# Side-chain mutations in a minibinder against a rhodanese-related sulfurtransferase

A lone cysteine, the only one in the sequence, marked the site on the rhodanese-related sulfurtransferase that served as the target. It lay in a loop, within a surface made up of several loops and parts of helices.

Target sequence: MTDRTPSAAAAQPAVDLSLEDAGALAPLVTPQDAATRIADGAFHIDVRSETGRATAGTIPGATAVDRNELDALFDQASAQKLPAAKGLDTPIVVSCGSVRGSGPVAAVLRDKGYTDVVHVEGGFDGWKQAGLPTDPPGGSINQKAGQPS

The starting design was a minibinder of 92 residues in four helices: SLMDIIRKFAKIFIKLFPEIKDVDKLLELLMDFFDFINVDDEEYAEKMINLYTDDLIKKFKIDPKKRKEIKKLFKELYEEAKREFRRMRRRQ

Predicted structure:
Amino acid sequence: MTDRTPSAAAAQPAVDLSLEDAGALAPLVTPQDAATRIADGAFHIDVRSETGRATAGTIPGATAVDRNELDALFDQASAQKLPAAKGLDTPIVVSCGSVRGSGPVAAVLRDKGYTDVVHVEGGFDGWKQAGLPTDPPGGSINQKAGQPS
Amino acid sequence: SLMDIIRKFAKIFIKLFPEIKDVDKLLELLMDFFDFINVDDEEYAEKMINLYTDDLIKKFKIDPKKRKEIKKLFKELYEEAKREFRRMRRRQ
């Protein structure tokens, strides 16, 4: 299984899937369950594009991750691996604007061997409507993937 | 702002297509569109425009004969988003 899918191609948005099918690509949790996981130490990543974050705002504490850089940022042998992805047992929460964005990324991370990867129902809007922390659209639209604002 | 553009087009969609009864679902779809578009890659944007046009029709059970009108609105939305994002980038 893990040797069959190039991670960059598989991480692209599931633009051809229904929201139901995209949600099923990986374990799906509510915003409240995601918040509990994050409070318990899960690594929270935001895989929305710069345009998306400039439109809707950011999630404090989440790391902005470019979906096209998952090999560099998450492969255990990578020199650029994110320190928060400490090992394959690291719990990870993936957020995007919708499950069409987060589902493929969560699935790629699971295919890389991460054993506890979930993504969030309702996307960024669901997160905000649940009363969870957000920052307003920033003055900087040049925030780079993997670098917290 | 980019959100103002989304709200503008949501109002246009609601006026033109009475099948759209859930404003929150419409806004979610339009914001989702912005999470995937790349203002510098028009070929990819065309793919996203087609997909979100079809998703809107399916989600709200709109008469498929109206597809051209809906696609035209998504194109206009993309072009306004592109201009606004480039304006914001110059200010940074």

All structures and effects on binding were predicted by computation, and none was measured experimentally.

In the starting model, binder helix 2 met target Arg48, Ser49 and Gly97, the neighbour of Cys96. Binder helix 3 reached target Val15, while helices 1 and 4 rested against the target helix spanning Glu50 to Thr55. Each candidate carried one mutation and was compared with the reference, the best design up to that point.

## D35Q

Replacing binder Asp35 with glutamine in helix 2 was predicted to weaken binding. The aspartate had rested against target Arg48 and formed hydrogen bonds involving backbone atoms with Ser49 and Gly97. The candidate could not be placed reliably on the target, so a need for the short, acidic side chain near the arginine was only an inference.

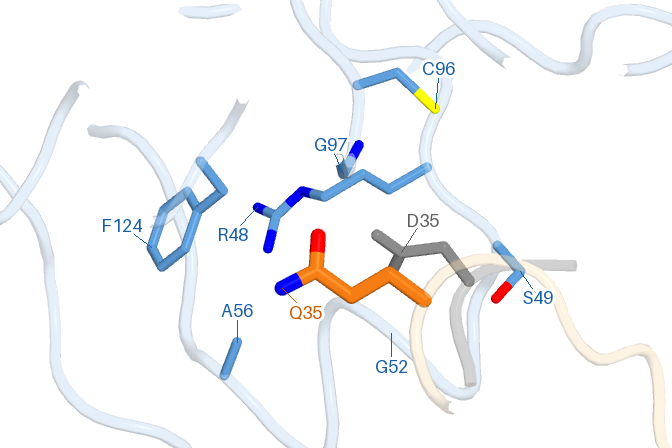
D35Q is shown with the old side chain in gray, the new one in orange and target residues, including Arg48, Ser49 and Gly97, in blue. Throughout, dashed lines are the polar contacts of just the one model drawn; only those that persist from model to model count as bonds in the text.

## M3T

The candidate with threonine in place of binder Met3, in helix 1, ranked worse. Methionine had only grazed target Thr55, and the mutant gave no dependable binding mode. So marginal a contact did not explain the loss, although threonine's lower helix propensity may have contributed.

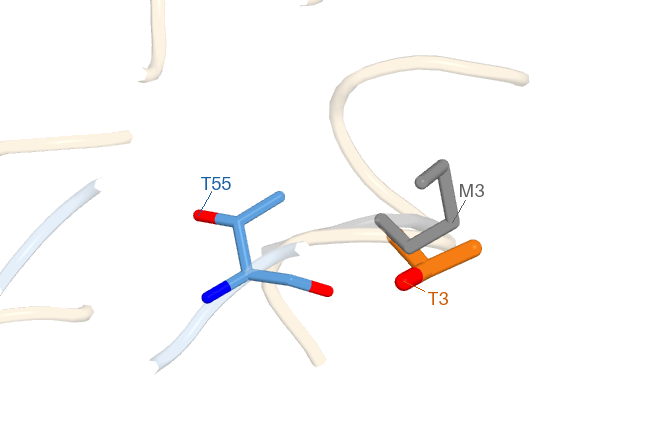
M3T is shown beside target Thr55, with the candidate laid onto the earlier design's pose.

## F85S

Serine at binder position 85, in helix 4, was predicted to weaken binding greatly. Phe85 had covered target Glu50, Thr51 and Ala54, and without it the arrangement of the complex became uncertain. A small polar side chain probably offered too little nonpolar surface to this face of the target helix.

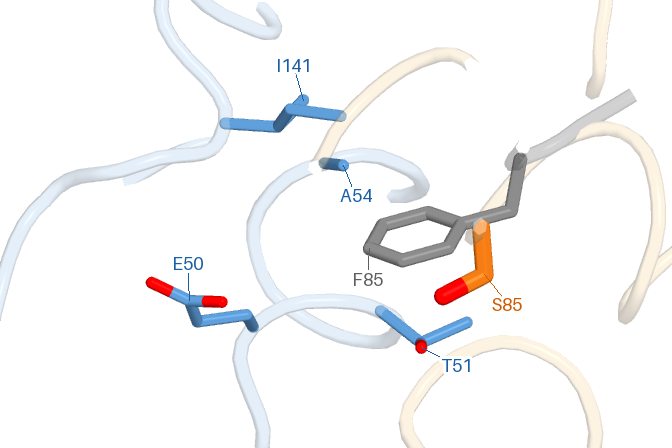
F85S is superimposed on the earlier pose, with target Glu50, Thr51, Ala54 and Ile141.

## M48I

Changing binder Met48 to isoleucine in helix 3 gave a candidate that ranked far better. Methionine had made no consistent contact with the target, whereas isoleucine settled against target Pro13. Its compact, less flexible side chain plausibly presented a steadier hydrophobic surface to the proline ring. M48I was carried forward in the new reference.

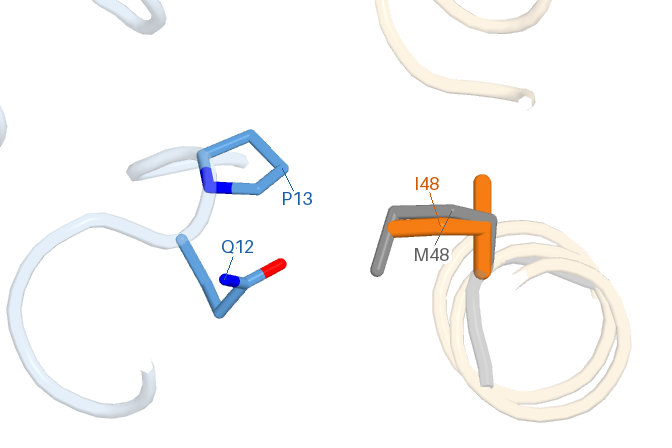
M48I is shown near target Gln12 and Pro13, with the old binder laid onto the new pose.

## L51F

With phenylalanine replacing Leu51 in helix 3, the binder ranked far worse. Both side chains contacted target Val15, but the binder shifted its position. Binder Asp35 and Tyr44 gained hydrogen bonds to the backbone of target Gly97 and Pro13, respectively. Binder Phe36 left target Arg67 and Cys96 for Arg100, and binder Leu2 lost target Thr55. The larger ring apparently displaced the interface at a cost that the new contacts did not repay.

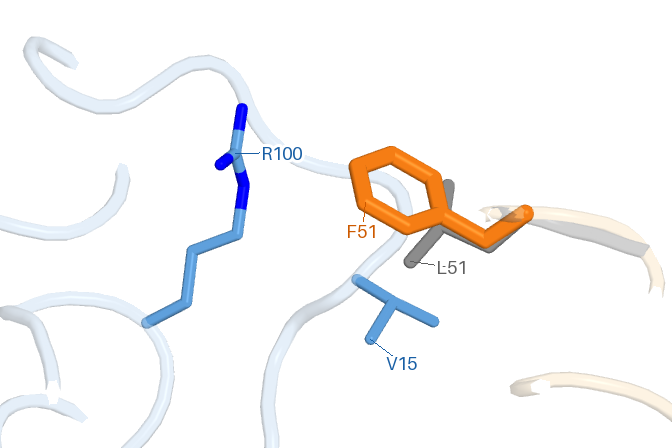
L51F is shown with target Val15 and Arg100, with the old binder superimposed on the new pose.

## D35M

Methionine in place of binder Asp35 was predicted to weaken binding severely. In the reference, this helix 2 residue lay against target Arg48 and shared backbone hydrogen bonds with Ser49; the candidate had no trustworthy placement. Methionine and glutamine are both longer than aspartate and uncharged, so either length or charge could have accounted for the results at this position.

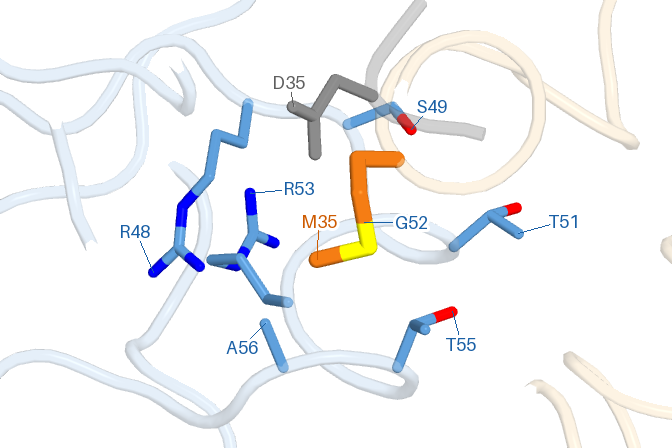
D35M is overlaid on the earlier pose among target residues including Arg48, Ser49 and Arg53.

## I48L

Exchanging binder Ile48 for its isomer leucine ranked far worse. Isoleucine had supplied a helix 3 contact with target Pro13, and with leucine the complex was no longer well defined. Since both leucine and methionine fell well short of isoleucine, hydrophobicity alone seemed insufficient, and branching close to the backbone was the likelier requirement.

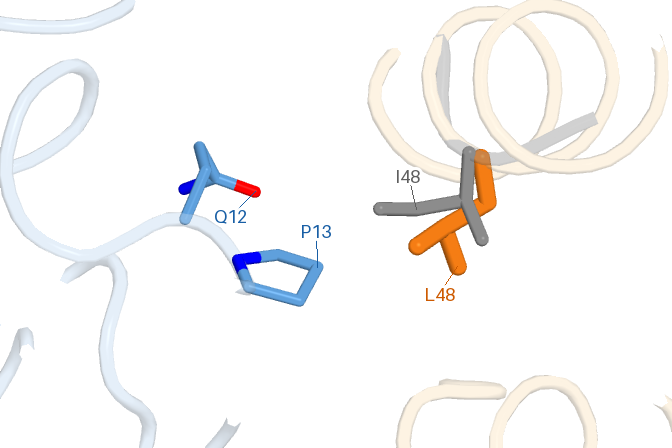
I48L is shown on the earlier design's pose beside target Gln12 and Pro13.

## V39A

Shortening Val39 to alanine, in the loop between binder helices 2 and 3, was predicted to weaken binding markedly. Valine had made only glancing contact with target Thr51, and the candidate could not be positioned with confidence. The contact was too slight to explain the effect, though valine may have helped to shape the loop.

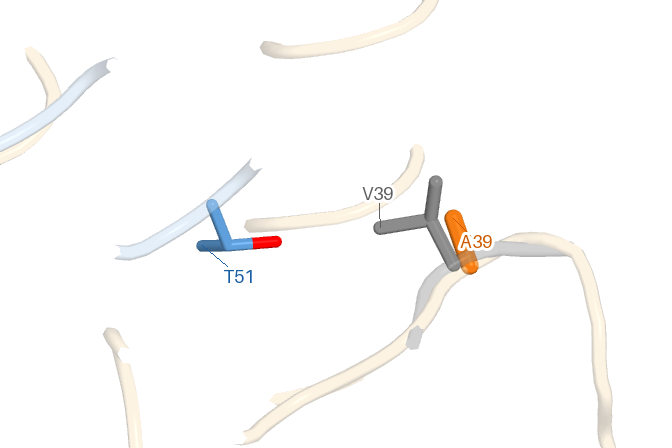
V39A is superimposed on the earlier pose next to target Thr51.

## F36V

The candidate carrying valine instead of binder Phe36, in helix 2, ranked far worse. The ring had reached target Pro13, Arg67, Cys96 and Gly101, linking segments distant in sequence. No reliable complex emerged with valine, which was presumably too short to span them.

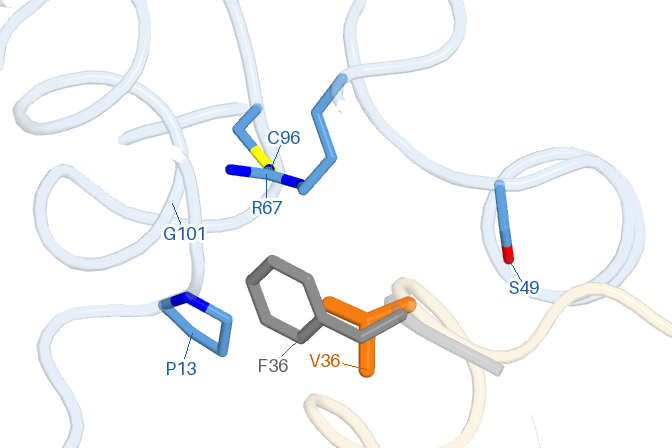
F36V is laid onto the earlier pose among target Pro13, Ser49, Arg67, Cys96 and Gly101.

## Y44Q

Glutamine at binder position 44, in helix 3, left predicted binding essentially unchanged. Tyr44 had lain against target Gln12 and Asn68 and hydrogen-bonded to Gln12, whereas glutamine merely brushed Asn68. The contacts did not explain why this loss was tolerated, and the reference kept its tyrosine.

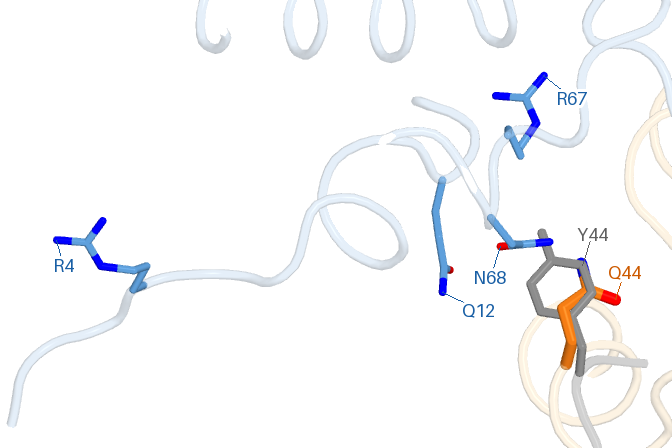
Y44Q is shown with target Arg4, Gln12, Arg67 and Asn68.

## F85R

When arginine replaced binder Phe85, the candidate ranked far worse. The ring's contacts with target Glu50, Thr51 and Ala54 gave way to an unresolved binding mode. Although arginine could in principle pair with Glu50, the result suggested, as with serine, that this patch preferred a largely nonpolar partner.

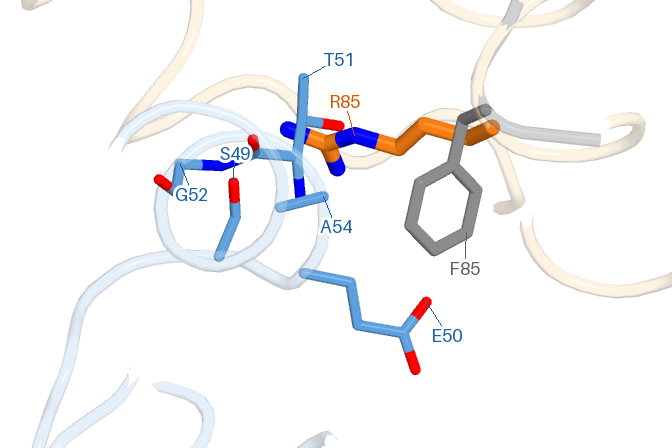
F85R is overlaid on the earlier pose near target residues including Glu50, Thr51 and Ala54.

## F85Y

Tyrosine in place of binder Phe85 was predicted to strengthen binding. It stayed against target Glu50 and Ala54 but no longer engaged Thr51. The hydroxyl may have suited the polar surroundings while the ring preserved nonpolar contact, but no new hydrogen bond appeared to explain the gain. This candidate, carrying M48I and F85Y, became the reference.

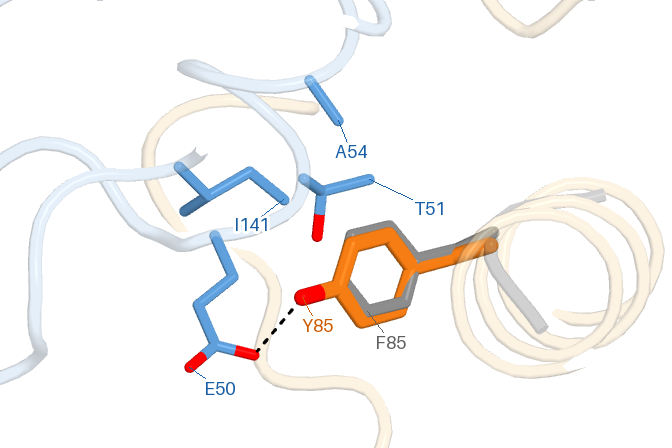
F85Y is shown against target Glu50, Thr51, Ala54 and Ile141.

## Y85V

Mutating binder Tyr85 to valine produced a candidate that ranked better. Valine contacted target Glu50 and Thr51, while binder Met88, a turn further along helix 4, took over the contact with Ala54. Binder Asp40 also came close to target Glu50, a potentially repulsive pairing. An aromatic ring was evidently unnecessary, and a smaller hydrophobic residue may have let the helix seat more favourably. Val85 joined Ile48 in the reference.

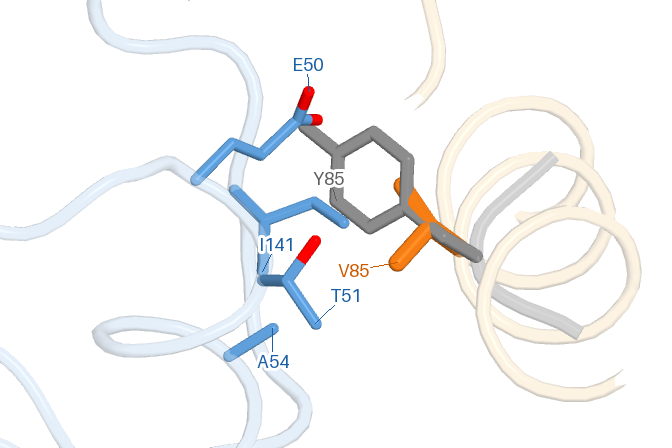
Y85V is shown with target Glu50, Thr51, Ala54 and Ile141.

## K58L

Leucine in place of binder Lys58, in helix 3, was predicted to weaken binding. Lysine had formed a salt bridge with target Asp16, whereas leucine found no lasting partner, and binder Leu51 also lost contact with target Pro13. The charge pair probably helped to hold this helix along the target's N-terminal loop.

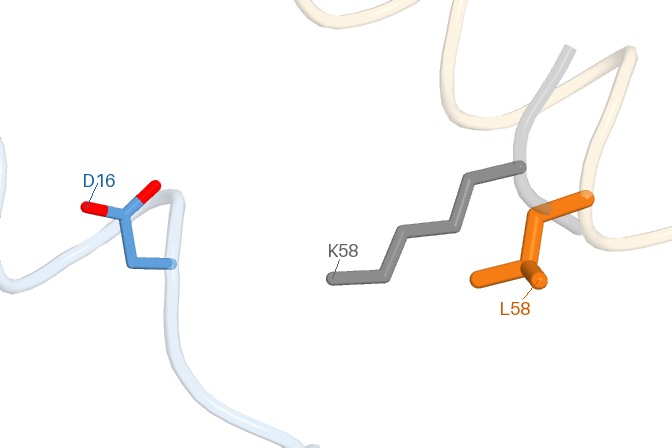
K58L is shown beside target Asp16.

## D55A

The candidate with alanine instead of binder Asp55, in helix 3, ranked about level with the reference. Alanine sat against target Val15, which aspartate had only skimmed, but binder Ile48 lost its contact with target Pro13. The changes may have offset each other, and the mutation was not retained.

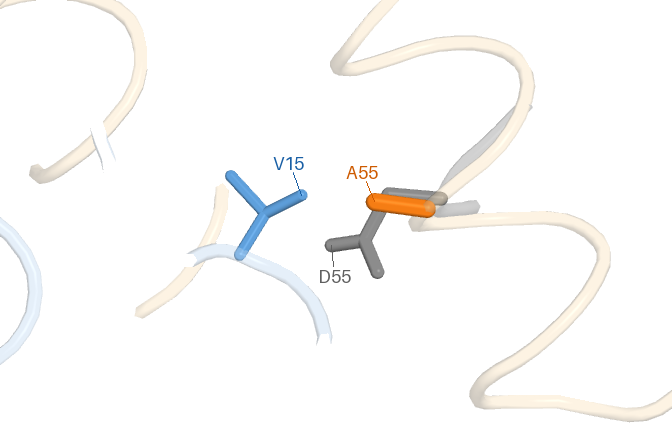
D55A is shown next to target Val15.

## Y44F

Converting binder Tyr44 to phenylalanine was predicted to weaken binding. Tyrosine had contacted target Thr2, Gln12 and Asn68, with a hydrogen bond to Gln12. Phenylalanine kept only Asn68, and binder Leu51 lost target Val15. Because glutamine had been tolerated here, albeit in an earlier reference, a polar group seemed to matter more than the ring or that particular hydrogen bond.

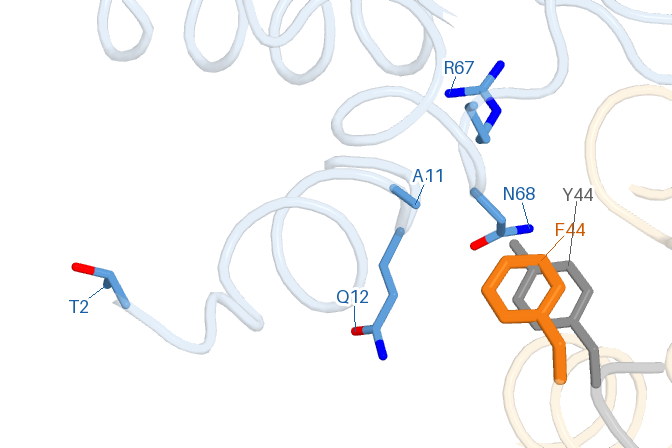
Y44F is shown among target residues including Thr2, Gln12 and Asn68.

## F34W

Enlarging binder Phe34 to tryptophan in helix 2 gave a candidate that ranked far worse. Tryptophan preserved the packing with target Thr51 and Thr55 and the backbone hydrogen bond with Ser49, and it added hydrogen bonds with both threonines. Binder Met3 also gained contact with target Thr55. However, the main-chain hydrogen bond with target Gly52 disappeared, as did the contacts of binder Leu51, Lys58 and Val85 with target Pro13, Asp16 and Thr51, respectively. The bulkier indole appeared to gain local interactions at the expense of the wider fit.

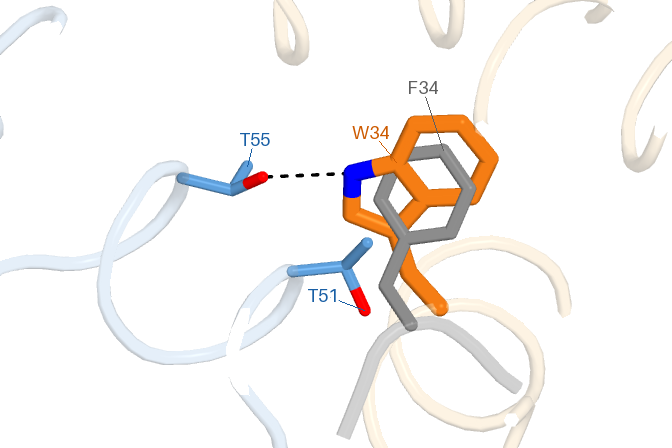
F34W is shown with target Thr51 and Thr55.

## R89A

Alanine in place of binder Arg89, in helix 4, was predicted to weaken binding sharply. Arginine had formed a salt bridge with target Glu50, and the candidate lacked a dependable position on the target. The positive charge may have both secured helix 4 and eased the approach of binder Asp40 to the same glutamate.

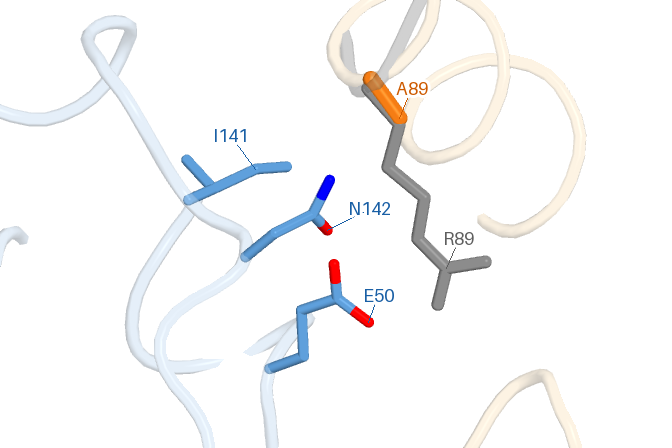
R89A is laid onto the earlier pose near target Glu50, Ile141 and Asn142.

## M48I with F85V

The best design overall was the Y85V candidate, which differed from the start by M48I and F85V. It ranked far better than the starting design, and its interface was predicted with confidence.

Final sequence: SLMDIIRKFAKIFIKLFPEIKDVDKLLELLMDFFDFINVDDEEYAEKIINLYTDDLIKKFKIDPKKRKEIKKLFKELYEEAKREVRRMRRRQ

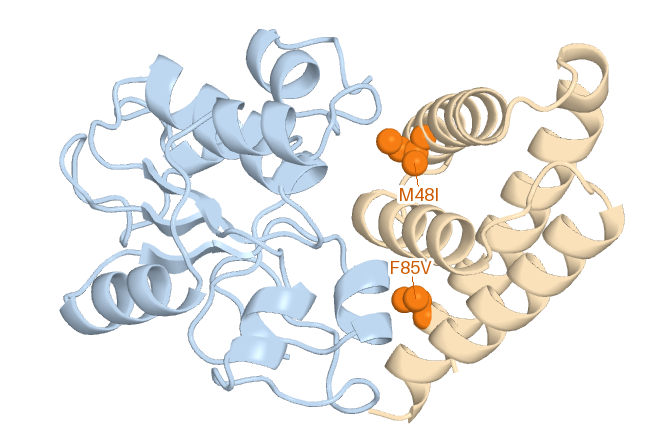
The whole final complex is shown with the target in pale blue, the binder in pale orange and the side chains that differ from the start as orange spheres.

## What the predictions favoured at this site

At the centre of the interface, the predictions favoured binder Phe34, Asp35 and Phe36. Phe34 covered target Thr51 and Thr55, the short, acidic Asp35 lay by target Arg48, and both shared backbone hydrogen bonds with Ser49. The ring of Phe36 reached from target Pro13 to Cys96.

Each flank combined aliphatic packing with a salt bridge. Along the target's N-terminal loop, the preferred binder residues were β-branched Ile48 against Pro13, Leu51 against Pro13 and Val15, and positively charged Lys58 opposite Asp16, with a polar group at binder position 44. On the target helix, binder position 85 did best with valine, followed by tyrosine and phenylalanine, while binder Arg89 paired with target Glu50.

The predictions disfavoured larger rings at binder positions 34 and 51, longer neutral residues at 35, a small side chain at 36, leucine or methionine at 48, serine or arginine at 85, and removal of either salt bridge. They also favoured keeping binder Met3 and Val39, whose slight contact with the target proved a poor guide to the computed cost of replacing them.